Side-chain requirements of an antibody Fv modelled against an Asp23/Gls24 family protein

A loop phenylalanine, held between the two antibody chains in the starting model, was the most distinctive residue of the site. It belonged to the target, an Asp23/Gls24 family envelope stress response protein from Bacillota, of which the sequence used may be a single domain. All structures and binding outcomes described here came from computation, and none from experiment.

Target sequence: MAKEFIQLPSRDSLGTINLNRSVFSTIATNVIDETENVQLFEGSKPFKGGVQTRIEDNQLWLTVPVRIQYNTNVTDICASLQNQIFESISYMTDYKPESIEIEVVGFLF

Starting Fv: VH: QITLKESGPTLVKPTQTLTLTCTFSGFSLNTPTSVLSWIRQPPGKALEWLALIDYDDDKSNNPSLKSRLTVTKDTSKNQVVLTMTNMDPVDTATYYCARGTIFTLKDYWGQGTLVTVSS VL: DIQMTQSPSSLSTSVGDRVTITCRASQGEDDLRAWYQQKPGKAPKLLIYEATILQSGVASRFSGSGSGTDFTFTISSLQPEDVATYFCQQTGDDLITFGQGTKLEIK

The predicted pose of the binder on its target:
Amino acid sequence: MAKEFIQLPSRDSLGTINLNRSVFSTIATNVIDETENVQLFEGSKPFKGGVQTRIEDNQLWLTVPVRIQYNTNVTDICASLQNQIFESISYMTDYKPESIEIEVVGFLF
Amino acid sequence: QITLKESGPTLVKPTQTLTLTCTFSGFSLNTPTSVLSWIRQPPGKALEWLALIDYDDDKSNNPSLKSRLTVTKDTSKNQVVLTMTNMDPVDTATYYCARGTIFTLKDYWGQGTLVTVSS
Amino acid sequence: DIQMTQSPSSLSTSVGDRVTITCRASQGEDDLRAWYQQKPGKAPKLLIYEATILQSGVASRFSGSGSGTDFTFTISSLQPEDVATYFCQQTGDDLITFGQGTKLEIK
């Protein structure tokens, strides 16, 4: 069964905090939207595009399909994007994703 | 090595329900972006998309056939099942399952199975 | 519904010739365009995806181009093993649509 939530560690006795997978995909999407030389691949229905998530054993994997500006350093941009997404999720949620995979699907010209 | 194989009856009578199973290996439908599609091809005619199911259990059916199609998956068995109700002789076709991603679409196909609908 | 017109429906030409096949969609722009090769009795084989990108293991004589409602498939120099039927594909409006096919033969 697909998991929908990441449960945060309990900080007190008031109950649990569960973050829906969409919280993480929204944060990642906003990071990409504010990044120069990068465009999120949105796909076309009936296929879904955008940031994909997988939750298993309370661990989150993100897959981020992007196009990169032609004639730029792809490796450096992808590494920087990974770090920015990781830091934004960590800051906003106190949760650290298990992996952030950048998939370069093409170029922007 | 990625492989897919369609299995099920090769002869069906009109009004019966067709159930086809796609058994695959070399990949998992739990992998993000993964998609499995069903496509058919009547003899000598164009390909027609039937349905798809993705890693997240999201489904889409061809609108012209939507009420007749059901697709389900069992990732522990590496299988996807297509059910098509109320078969008619015009549904005679070779039925394929195909694997792809949201990027490459249908990069691996099964060999296909011919399903004949007749009395 | 998206209507796909693939032309020509058949083509007979010589080894070494340039071959061009065109698909026109009735509406919409769509980045998820593909071209398939199908030999008799075999499943289709993906050649080009996202309109212009060659699938791994596909010969460089195959190419695709186009934007908007028109897209084309080209074989720069026809080889004997290229005898097949070729199909375009487009996605859009929650539908995956295939062209009717172009049967390619060598005269």
């Amino acid at each position: 069964m697909a998991k929908e939530f990441i449960q945060l560690p309990s900080r007190d006795s008031l109950g649990t905090i569960n973050l829906n997978r969409s919280v993480f995909s929204t944060i990642a999407t906003n990071v990409i939207d504010e990044t120069e030389n990068v465009q999120l691949f949105e796909g076309s229905k009936p296929f879904k595009g955008g940031v994909q998530t997988r939750i298993e054993d309370n661990q989150l994997w993100l897959t981020v399909p992007v196009r990169i500006q032609y004639n730029t350093n792809v490796t450096d941009i992808c590494a920087s994007l990974q770090n920015q997404i990781f830091e934004s999720i960590s800051y906003m949620t106190d949760y650290k994703p298990e992996s952030i995979e950048i998939e370069v699907v093409g170029f922007l010209f | 090595q990625i492989t897919l194989k369609e299995s099920g009856p090769t002869l069906v009578k009109p009004t019966q329900t067709l159930t086809l199973t796609c058994t695959f290996s070399g990949f998992s439908l739990n992998t993000p972006t993964s998609v499995l599609s069903w496509i058919r091809q009547p003899p000598g005619k164009a390909l027609e998309w039937l349905a798809l199911i993705d890693y997240d259990d999201d489904k889409s059916n061809n609108p012209s056939l939507k009420s007749r199609l059901t697709v389900t998956k069992d990732t522990s068995k590496n299988q996807v099942v297509l059910t098509m109700t109320n078969m008619d002789p015009v549904d005679t076709a070779t039925y394929y399952c195909a694997r792809g991603t949201i990027f490459t679409l249908k990069d691996y196909w099964g060999q296909g199975t011919l399903v004949t609908v007749s009395s | 519904d998206i209507q796909m017109t693939q032309s020509p429906s058949s083509l007979s030409t010589s080894v070494g010739d340039r071959v061009t096949i065109t698909c026109r969609a009735s509406q919409g722009e769509d980045d998820l365009r593909a071209w398939y090769q199908q030999k008799p009795g075999k499943a289709p084989k993906l050649l080009i995806y996202e309109a212009t990108i060659l699938q791994s293991g596909v010969a460089s004589r195959f190419s695709g181009s186009g934007s908007g409602t028109d897209f084309t498939f080209t074989i720069s120099s026809l080889q004997p093993e290229d005898v097949a039927t070729y199909f375009c594909q487009q996605t859009g409006d929650d539908l995956i649509t295939f062209g009717q096919g172009t049967k390619l033969e060598i005269k």

Residues were numbered sequentially along each chain, without an antibody numbering scheme. Binder residues carry the label heavy-chain or light-chain; all others belong to the target.

Initially, target Phe47 lay against heavy-chain Val35, Leu52, Ile102 and Leu105 and light-chain Thr91 and Ile96, with neighbouring Pro46 against heavy-chain Trp49 and Leu52 and light-chain Ile96. Heavy-chain Phe103 covered a separate, largely nonpolar patch, while acidic residues from the two chains formed salt bridges with target Arg21, Lys48 and Arg67. Each mutant was compared with its parent, the best design at that point.

1. Heavy-chain p.Phe103Trp/p.Lys106Ser, both in CDR-H3, improved predicted binding and were carried forward. The tryptophan covered the same target residues as the phenylalanine (Phe41, Pro65, Glu103 and Val105), perhaps more fully with its larger ring, while the serine gave up a marginal contact with Phe47. Light-chain Asp30 and Thr91 gained hydrogen bonds to target Ser44, and light-chain Leu32 reached target Gly43. Neither mutation could be credited separately.

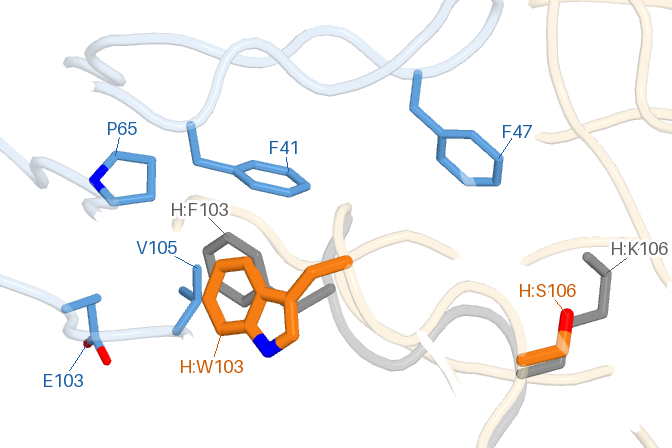
Heavy-chain p.Phe103Trp/p.Lys106Ser, with old side chains in gray, new ones in orange and target Phe41, Phe47, Pro65, Glu103 and Val105 in blue. Here and below, any dashes link polar atoms that lie close in one sampled model; the text follows the consensus of the predictions, so the two can differ.

2. Light-chain p.Asp93Gln left predicted binding essentially unchanged, and the parent was kept. Both aspartate and glutamine only grazed target Lys45, suggesting that the negative charge at this CDR-L3 position contributed little despite the nearby lysine.

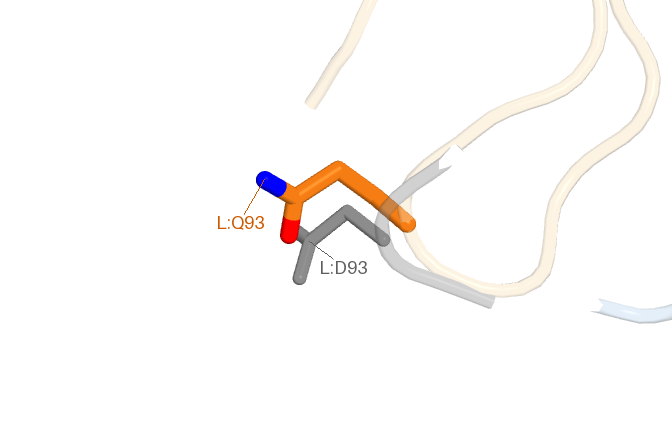
Light-chain p.Asp93Gln, with no target residue near enough to be drawn.

3. Heavy-chain p.Trp103Met with light-chain p.Asp93Tyr scored far below the parent. The mutant could not be placed reliably on the target, so its contacts were unknown. A flexible methionine may have been a poor substitute for the broad ring against Phe41 and Pro65, although the added tyrosine could also have interfered.

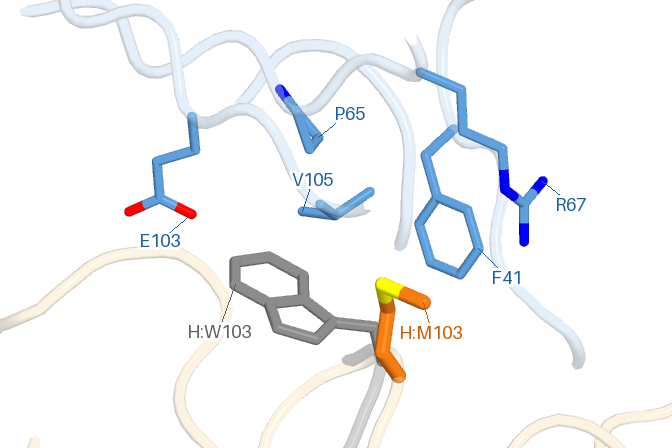
Heavy-chain p.Trp103Met with target Phe41, Pro65, Arg67, Glu103 and Val105.

4. Combining heavy-chain p.Leu105Phe with light-chain p.Ile96Lys gave a much poorer predicted binder, for which no dependable pose emerged. Both original aliphatic side chains had rested on target Phe47, and the isoleucine on Pro46 as well. Crowding by the new ring, burial of the lysine's charge, or both could have disrupted this hydrophobic pocket.

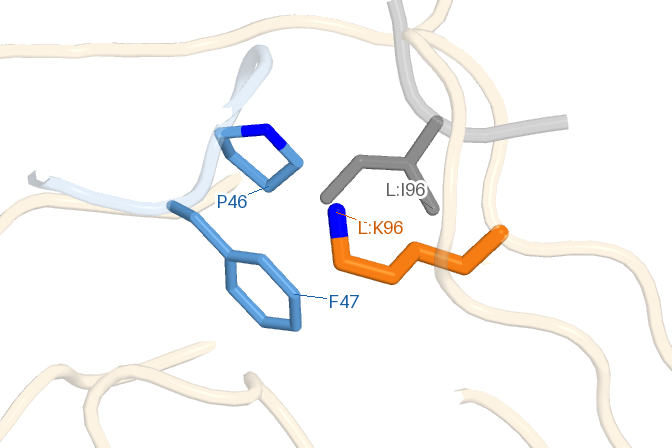
Light-chain p.Ile96Lys beside target Pro46 and Phe47.

5. With heavy-chain p.Tyr55Ser and light-chain p.Asp31Tyr, predicted affinity was far lower and the binding mode uncertain. In the parent, the CDR-H2 tyrosine had lain against Gln52 and hydrogen-bonded to it and to the Thr53 backbone, whereas the CDR-L1 aspartate merely brushed Ser44. Serine was probably too short to replace the tyrosine, but its effect was not isolated.

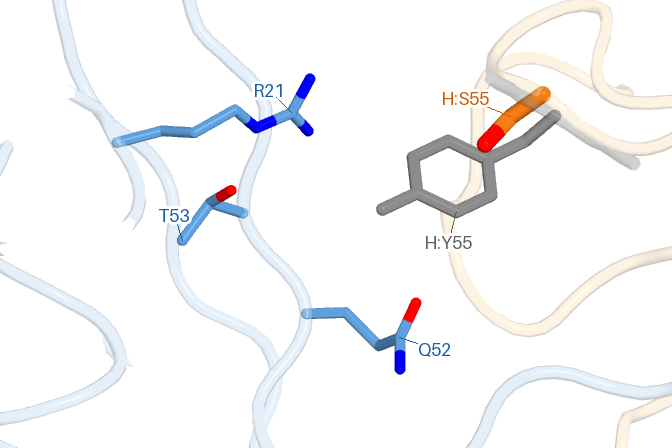
Heavy-chain p.Tyr55Ser with target Arg21, Gln52 and Thr53.

6. Heavy-chain p.Asp58Gln/p.Ser60Arg, in CDR-H2, was predicted to be very harmful. The aspartate's salt bridge to Lys48 disappeared, and the arginine pressed against Pro46 and Phe47, where serine had scarcely reached the proline. The pose shifted, bringing CDR-H1 onto target Gln52 and Trp61, while heavy-chain Val35 lost target Phe47 and heavy-chain Trp49 and Leu52 lost target Pro46. The long arginine may have displaced the loop from its pocket.

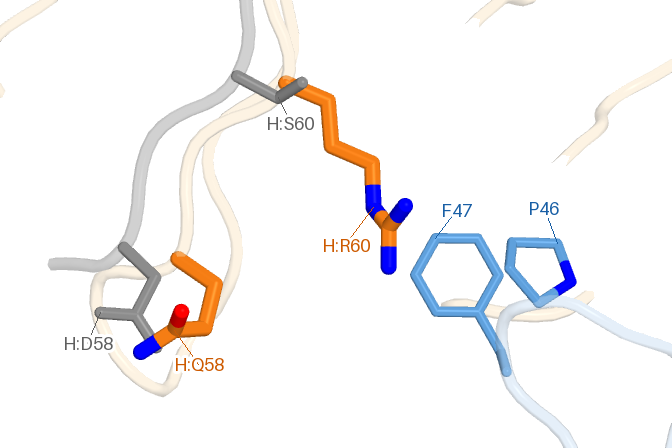
Heavy-chain p.Asp58Gln/p.Ser60Arg with target Pro46 and Phe47, the parent being superimposed on the mutant's pose.

7. Heavy-chain p.Tyr55Lys/p.Trp103Met sharply reduced predicted binding and yielded no trustworthy model of the complex. The pair removed the aromatic rings facing Gln52 and the Phe41 patch. Both mutants containing this methionine had thus fared badly, consistent with a need for a ring there, though each carried a second mutation.

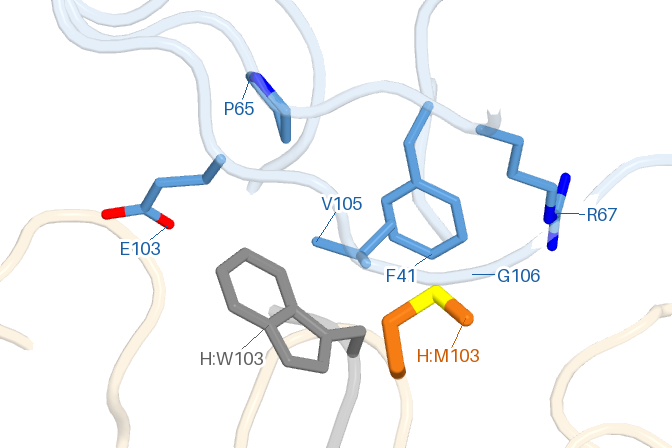
Heavy-chain p.Trp103Met among target Phe41, Pro65, Arg67, Glu103, Val105 and Gly106.

8. Heavy-chain p.Ser34Met scored above the parent and replaced it. Neither residue at this CDR-H1 position made a persistent target contact, but heavy-chain Pro32 recovered the packing against target Arg54 seen at the start. An indirect effect on the shape of the CDR was plausible, since the methionine's own contacts offered no explanation.

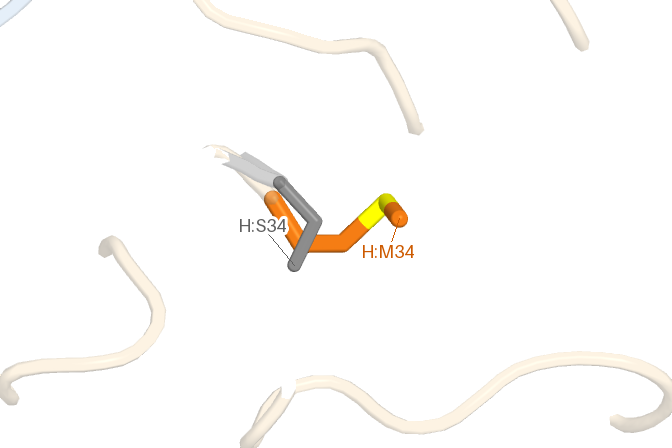
Heavy-chain p.Ser34Met, with no target residue within drawing distance.

9. Heavy-chain p.Asp58Trp together with light-chain p.Asp93Gln was predicted to be harmless, but brought no advantage and was not retained. In place of the salt bridge to Lys48, the tryptophan lay against that lysine and hydrogen-bonded to the Pro46 backbone. Heavy-chain Ile102 lost its contact with target Lys48, and the glutamine remained peripheral. The salt bridge therefore appeared replaceable, at least when other interactions compensated.

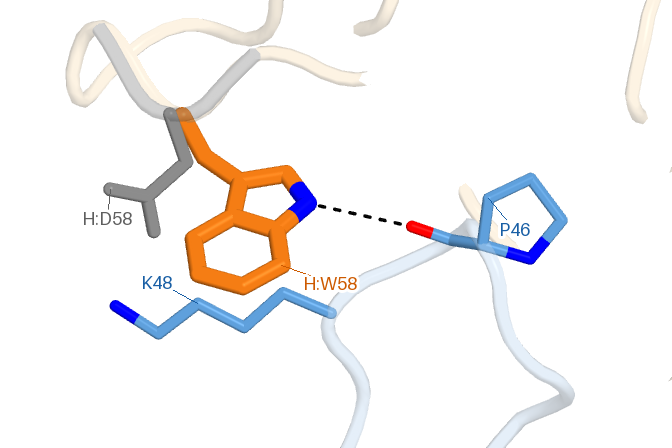
Heavy-chain p.Asp58Trp beside target Pro46 and Lys48.

10. After heavy-chain p.Leu105His, predicted affinity was much lower. Leucine had packed against target Phe47, which histidine hardly touched, and light-chain Thr91 lost its hydrogen bond to target Ser44. This single mutation suggested that the phenyl ring needed a nonpolar, well-fitted neighbour that a flat, polar imidazole could not supply.

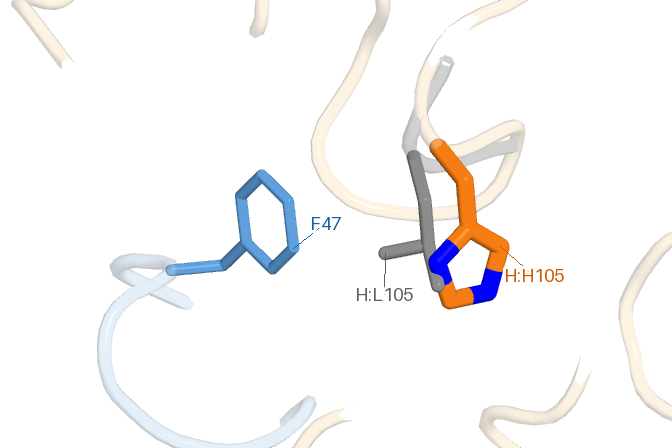
Heavy-chain p.Leu105His beside target Phe47.

11. Light-chain p.Leu95Val/p.Ile96Leu produced a poorer predicted binder. The first position stayed at the fringe of Lys45 and Pro46, and the second still rested on Pro46 and Phe47. These unchanged contacts did not account for the loss, although altered side-chain branching may have affected the fit of CDR-L3.

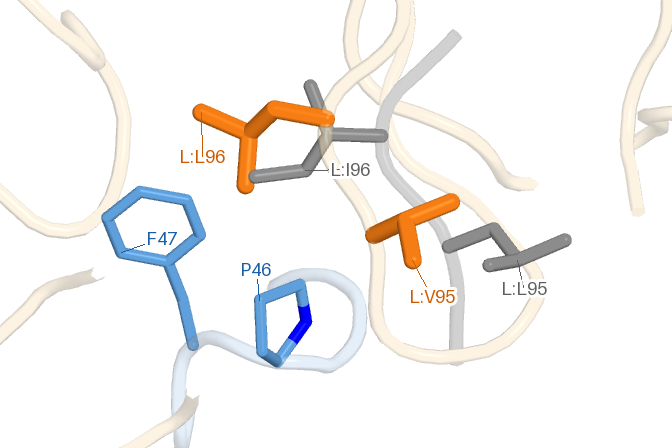
Light-chain p.Leu95Val/p.Ile96Leu with target Pro46 and Phe47.

12. Light-chain p.Gly92Asp reduced predicted binding. The glycine had formed a backbone-to-backbone hydrogen bond with Lys45, whereas aspartate only skirted Ser44 and Lys45, and light-chain Leu32 lost contact with target Gly43. Adding a side chain probably hindered the close approach of the backbones, outweighing any attraction to the lysine.

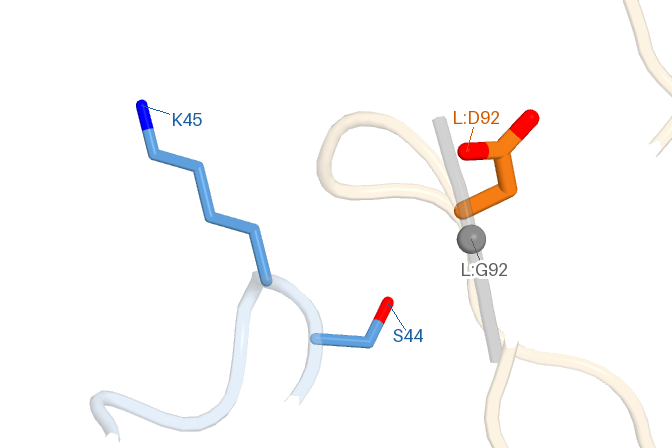
Light-chain p.Gly92Asp with target Ser44 and Lys45.

13. The heavy-chain p.Pro32Tyr/p.Thr33Tyr mutant scored far below the parent. Previously, the proline had rested on Arg54 and the threonine had grazed Gln52 and Thr63. The tyrosines spread across Gly49, Gln52, Thr63 and Pro65 and hydrogen-bonded to the target backbone. However, heavy-chain Trp49, Tyr55 and Asp56 lost their respective interactions with target Pro46, Thr53 and Arg21. The added bulk in CDR-H1 seemed to gain new contacts at the expense of more valuable ones.

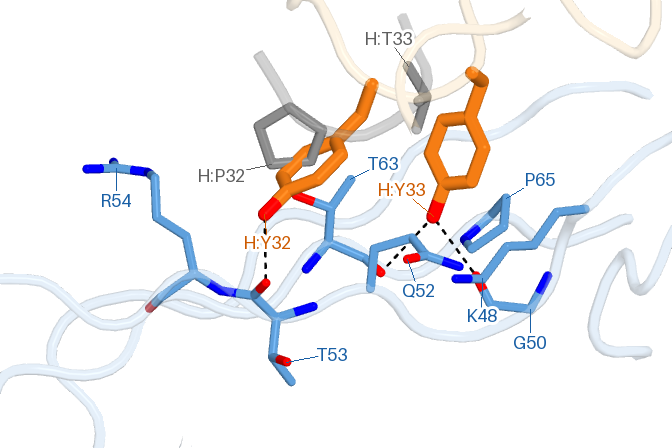
Heavy-chain p.Pro32Tyr/p.Thr33Tyr with target Lys48, Gly50, Gln52, Thr53, Arg54, Thr63 and Pro65.

14. Pairing heavy-chain p.Leu105Gly with light-chain p.Glu50Arg was predicted to be severely harmful. Glycine removed the leucine's packing against Phe47. In CDR-L2, the arginine reached Phe41 and Val105 but put a positive charge near Arg67, formerly the glutamate's salt-bridge partner. A restored bridge between light-chain Asp31 and target Arg67 did not compensate. Both a gap in the pocket and charge repulsion were plausible causes.

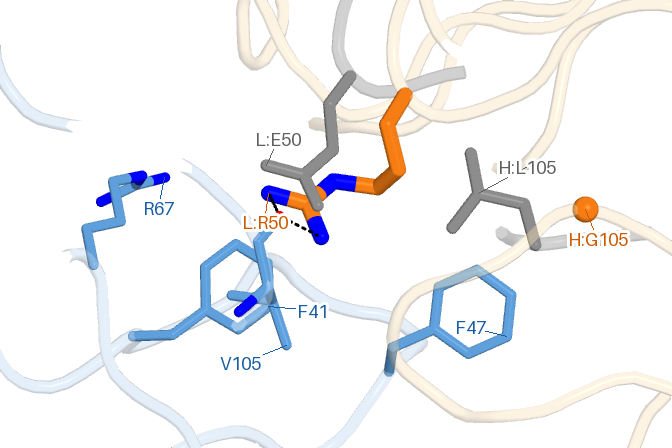
Heavy-chain p.Leu105Gly and light-chain p.Glu50Arg with target Phe41, Phe47, Arg67 and Val105.

15. Heavy-chain p.Tyr55Glu greatly lowered predicted affinity, leaving no reliable pose. Replacing this tyrosine was therefore sufficient for a large loss, in keeping with the earlier serine and lysine double mutants. Its ring against Gln52 and its hydrogen bonds to Gln52 and Thr53 probably made a combination that polarity alone could not reproduce.

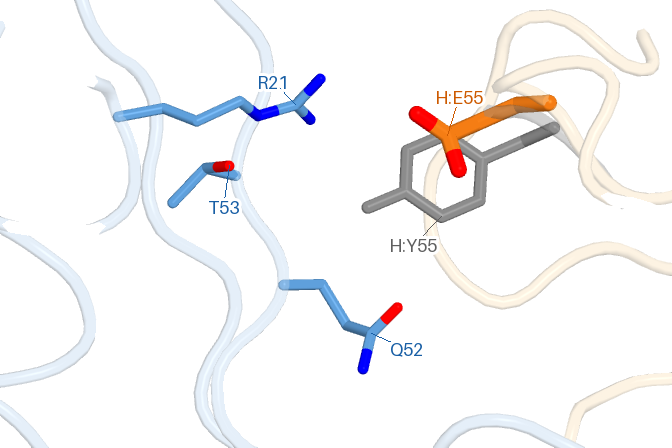
Heavy-chain p.Tyr55Glu superimposed on the parent's pose, with target Arg21, Gln52 and Thr53.

16. Heavy-chain p.Ile102Gly with light-chain p.Ile96Pro scored below the parent. The CDR-H3 isoleucine had packed against Phe41, Phe47 and Lys48, all of which glycine barely reached, while the proline preserved contact with Pro46 and Phe47. CDR-H1 gained interactions with Gln52, Arg54 and Thr63. Lost hydrophobic packing was the simplest interpretation, although proline might also have strained CDR-L3.

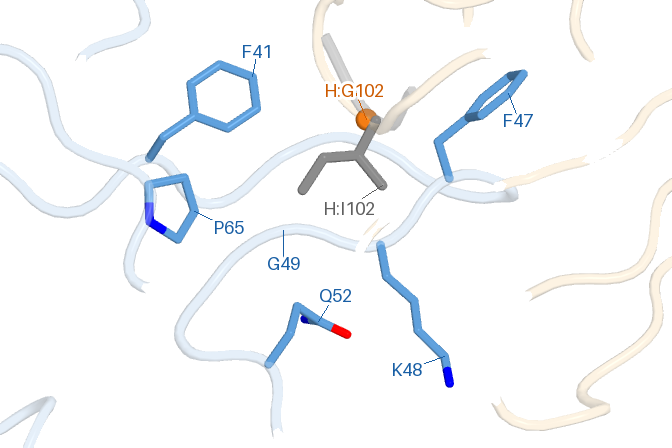
Heavy-chain p.Ile102Gly with target Phe41, Phe47, Lys48, Gly49, Gln52 and Pro65.

17. Heavy-chain p.Thr101Arg with light-chain p.Ile96Val gave a better predicted binder, and both mutations were retained. Whereas the CDR-H3 threonine had only brushed Phe47, arginine formed a salt bridge with target Glu103. The smaller valine kept its packing against Pro46 but relinquished Phe47. The new charge pair offered a reasonable explanation, though neither mutation was examined alone.

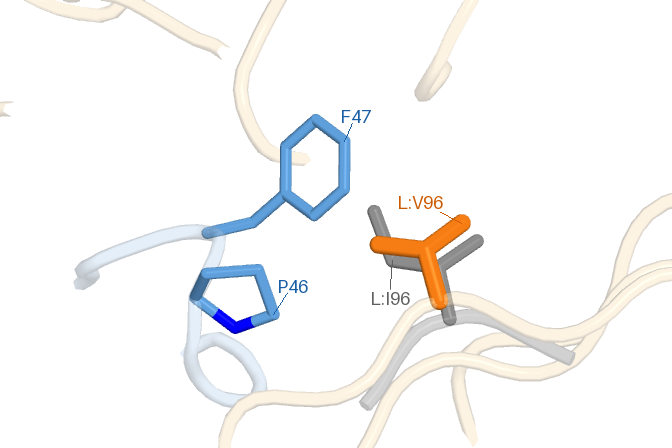
Light-chain p.Ile96Val beside target Pro46 and Phe47.

Mutant 17 was the best design of the series. It carried heavy-chain p.Ser34Met/p.Thr101Arg/p.Phe103Trp/p.Lys106Ser and light-chain p.Ile96Val, had a confidently modelled interface, and was a far better predicted binder than the starting Fv.

Final Fv: VH: QITLKESGPTLVKPTQTLTLTCTFSGFSLNTPTMVLSWIRQPPGKALEWLALIDYDDDKSNNPSLKSRLTVTKDTSKNQVVLTMTNMDPVDTATYYCARGRIWTLSDYWGQGTLVTVSS VL: DIQMTQSPSSLSTSVGDRVTITCRASQGEDDLRAWYQQKPGKAPKLLIYEATILQSGVASRFSGSGSGTDFTFTISSLQPEDVATYFCQQTGDDLVTFGQGTKLEIK

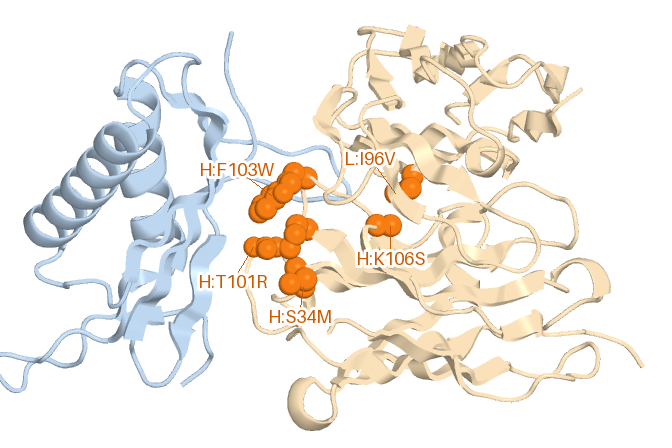
The final complex, with the target in pale blue, the binder in pale orange and side chains differing from the start as orange spheres.

Taken together, the predictions favoured a binder that enclosed target Pro46 and Phe47 in a closely fitted nonpolar pocket, built from heavy-chain Val35, Trp49, Leu52, Ile102 and Leu105 with valine or isoleucine at light-chain position 96. They also favoured tyrosine at heavy-chain position 55, facing target Gln52 and Thr53, and glycine at light-chain position 92, against the backbone of target Lys45. A large aromatic residue at heavy-chain position 103 appeared to suit the patch around target Phe41, although that evidence came from double mutants.

Around this core, the preferred design matched the target's charges: heavy-chain Asp56, heavy-chain Arg101 and light-chain Glu50 faced target Arg21, Glu103 and Arg67, respectively. Heavy-chain Met34 was predicted to help without a steady contact of its own, while heavy-chain position 58 tolerated tryptophan and light-chain position 93 glutamine. The predictions argued against polar, oversized or missing side chains in the Phe47 pocket, against removing the rings at heavy-chain positions 55 and 103, and against aspartate in place of light-chain Gly92. On the evidence of paired mutations, they also disfavoured a positive charge beside target Arg67 and bulky residues at heavy-chain positions 32, 33 and 60, where new contacts came with the loss of established ones.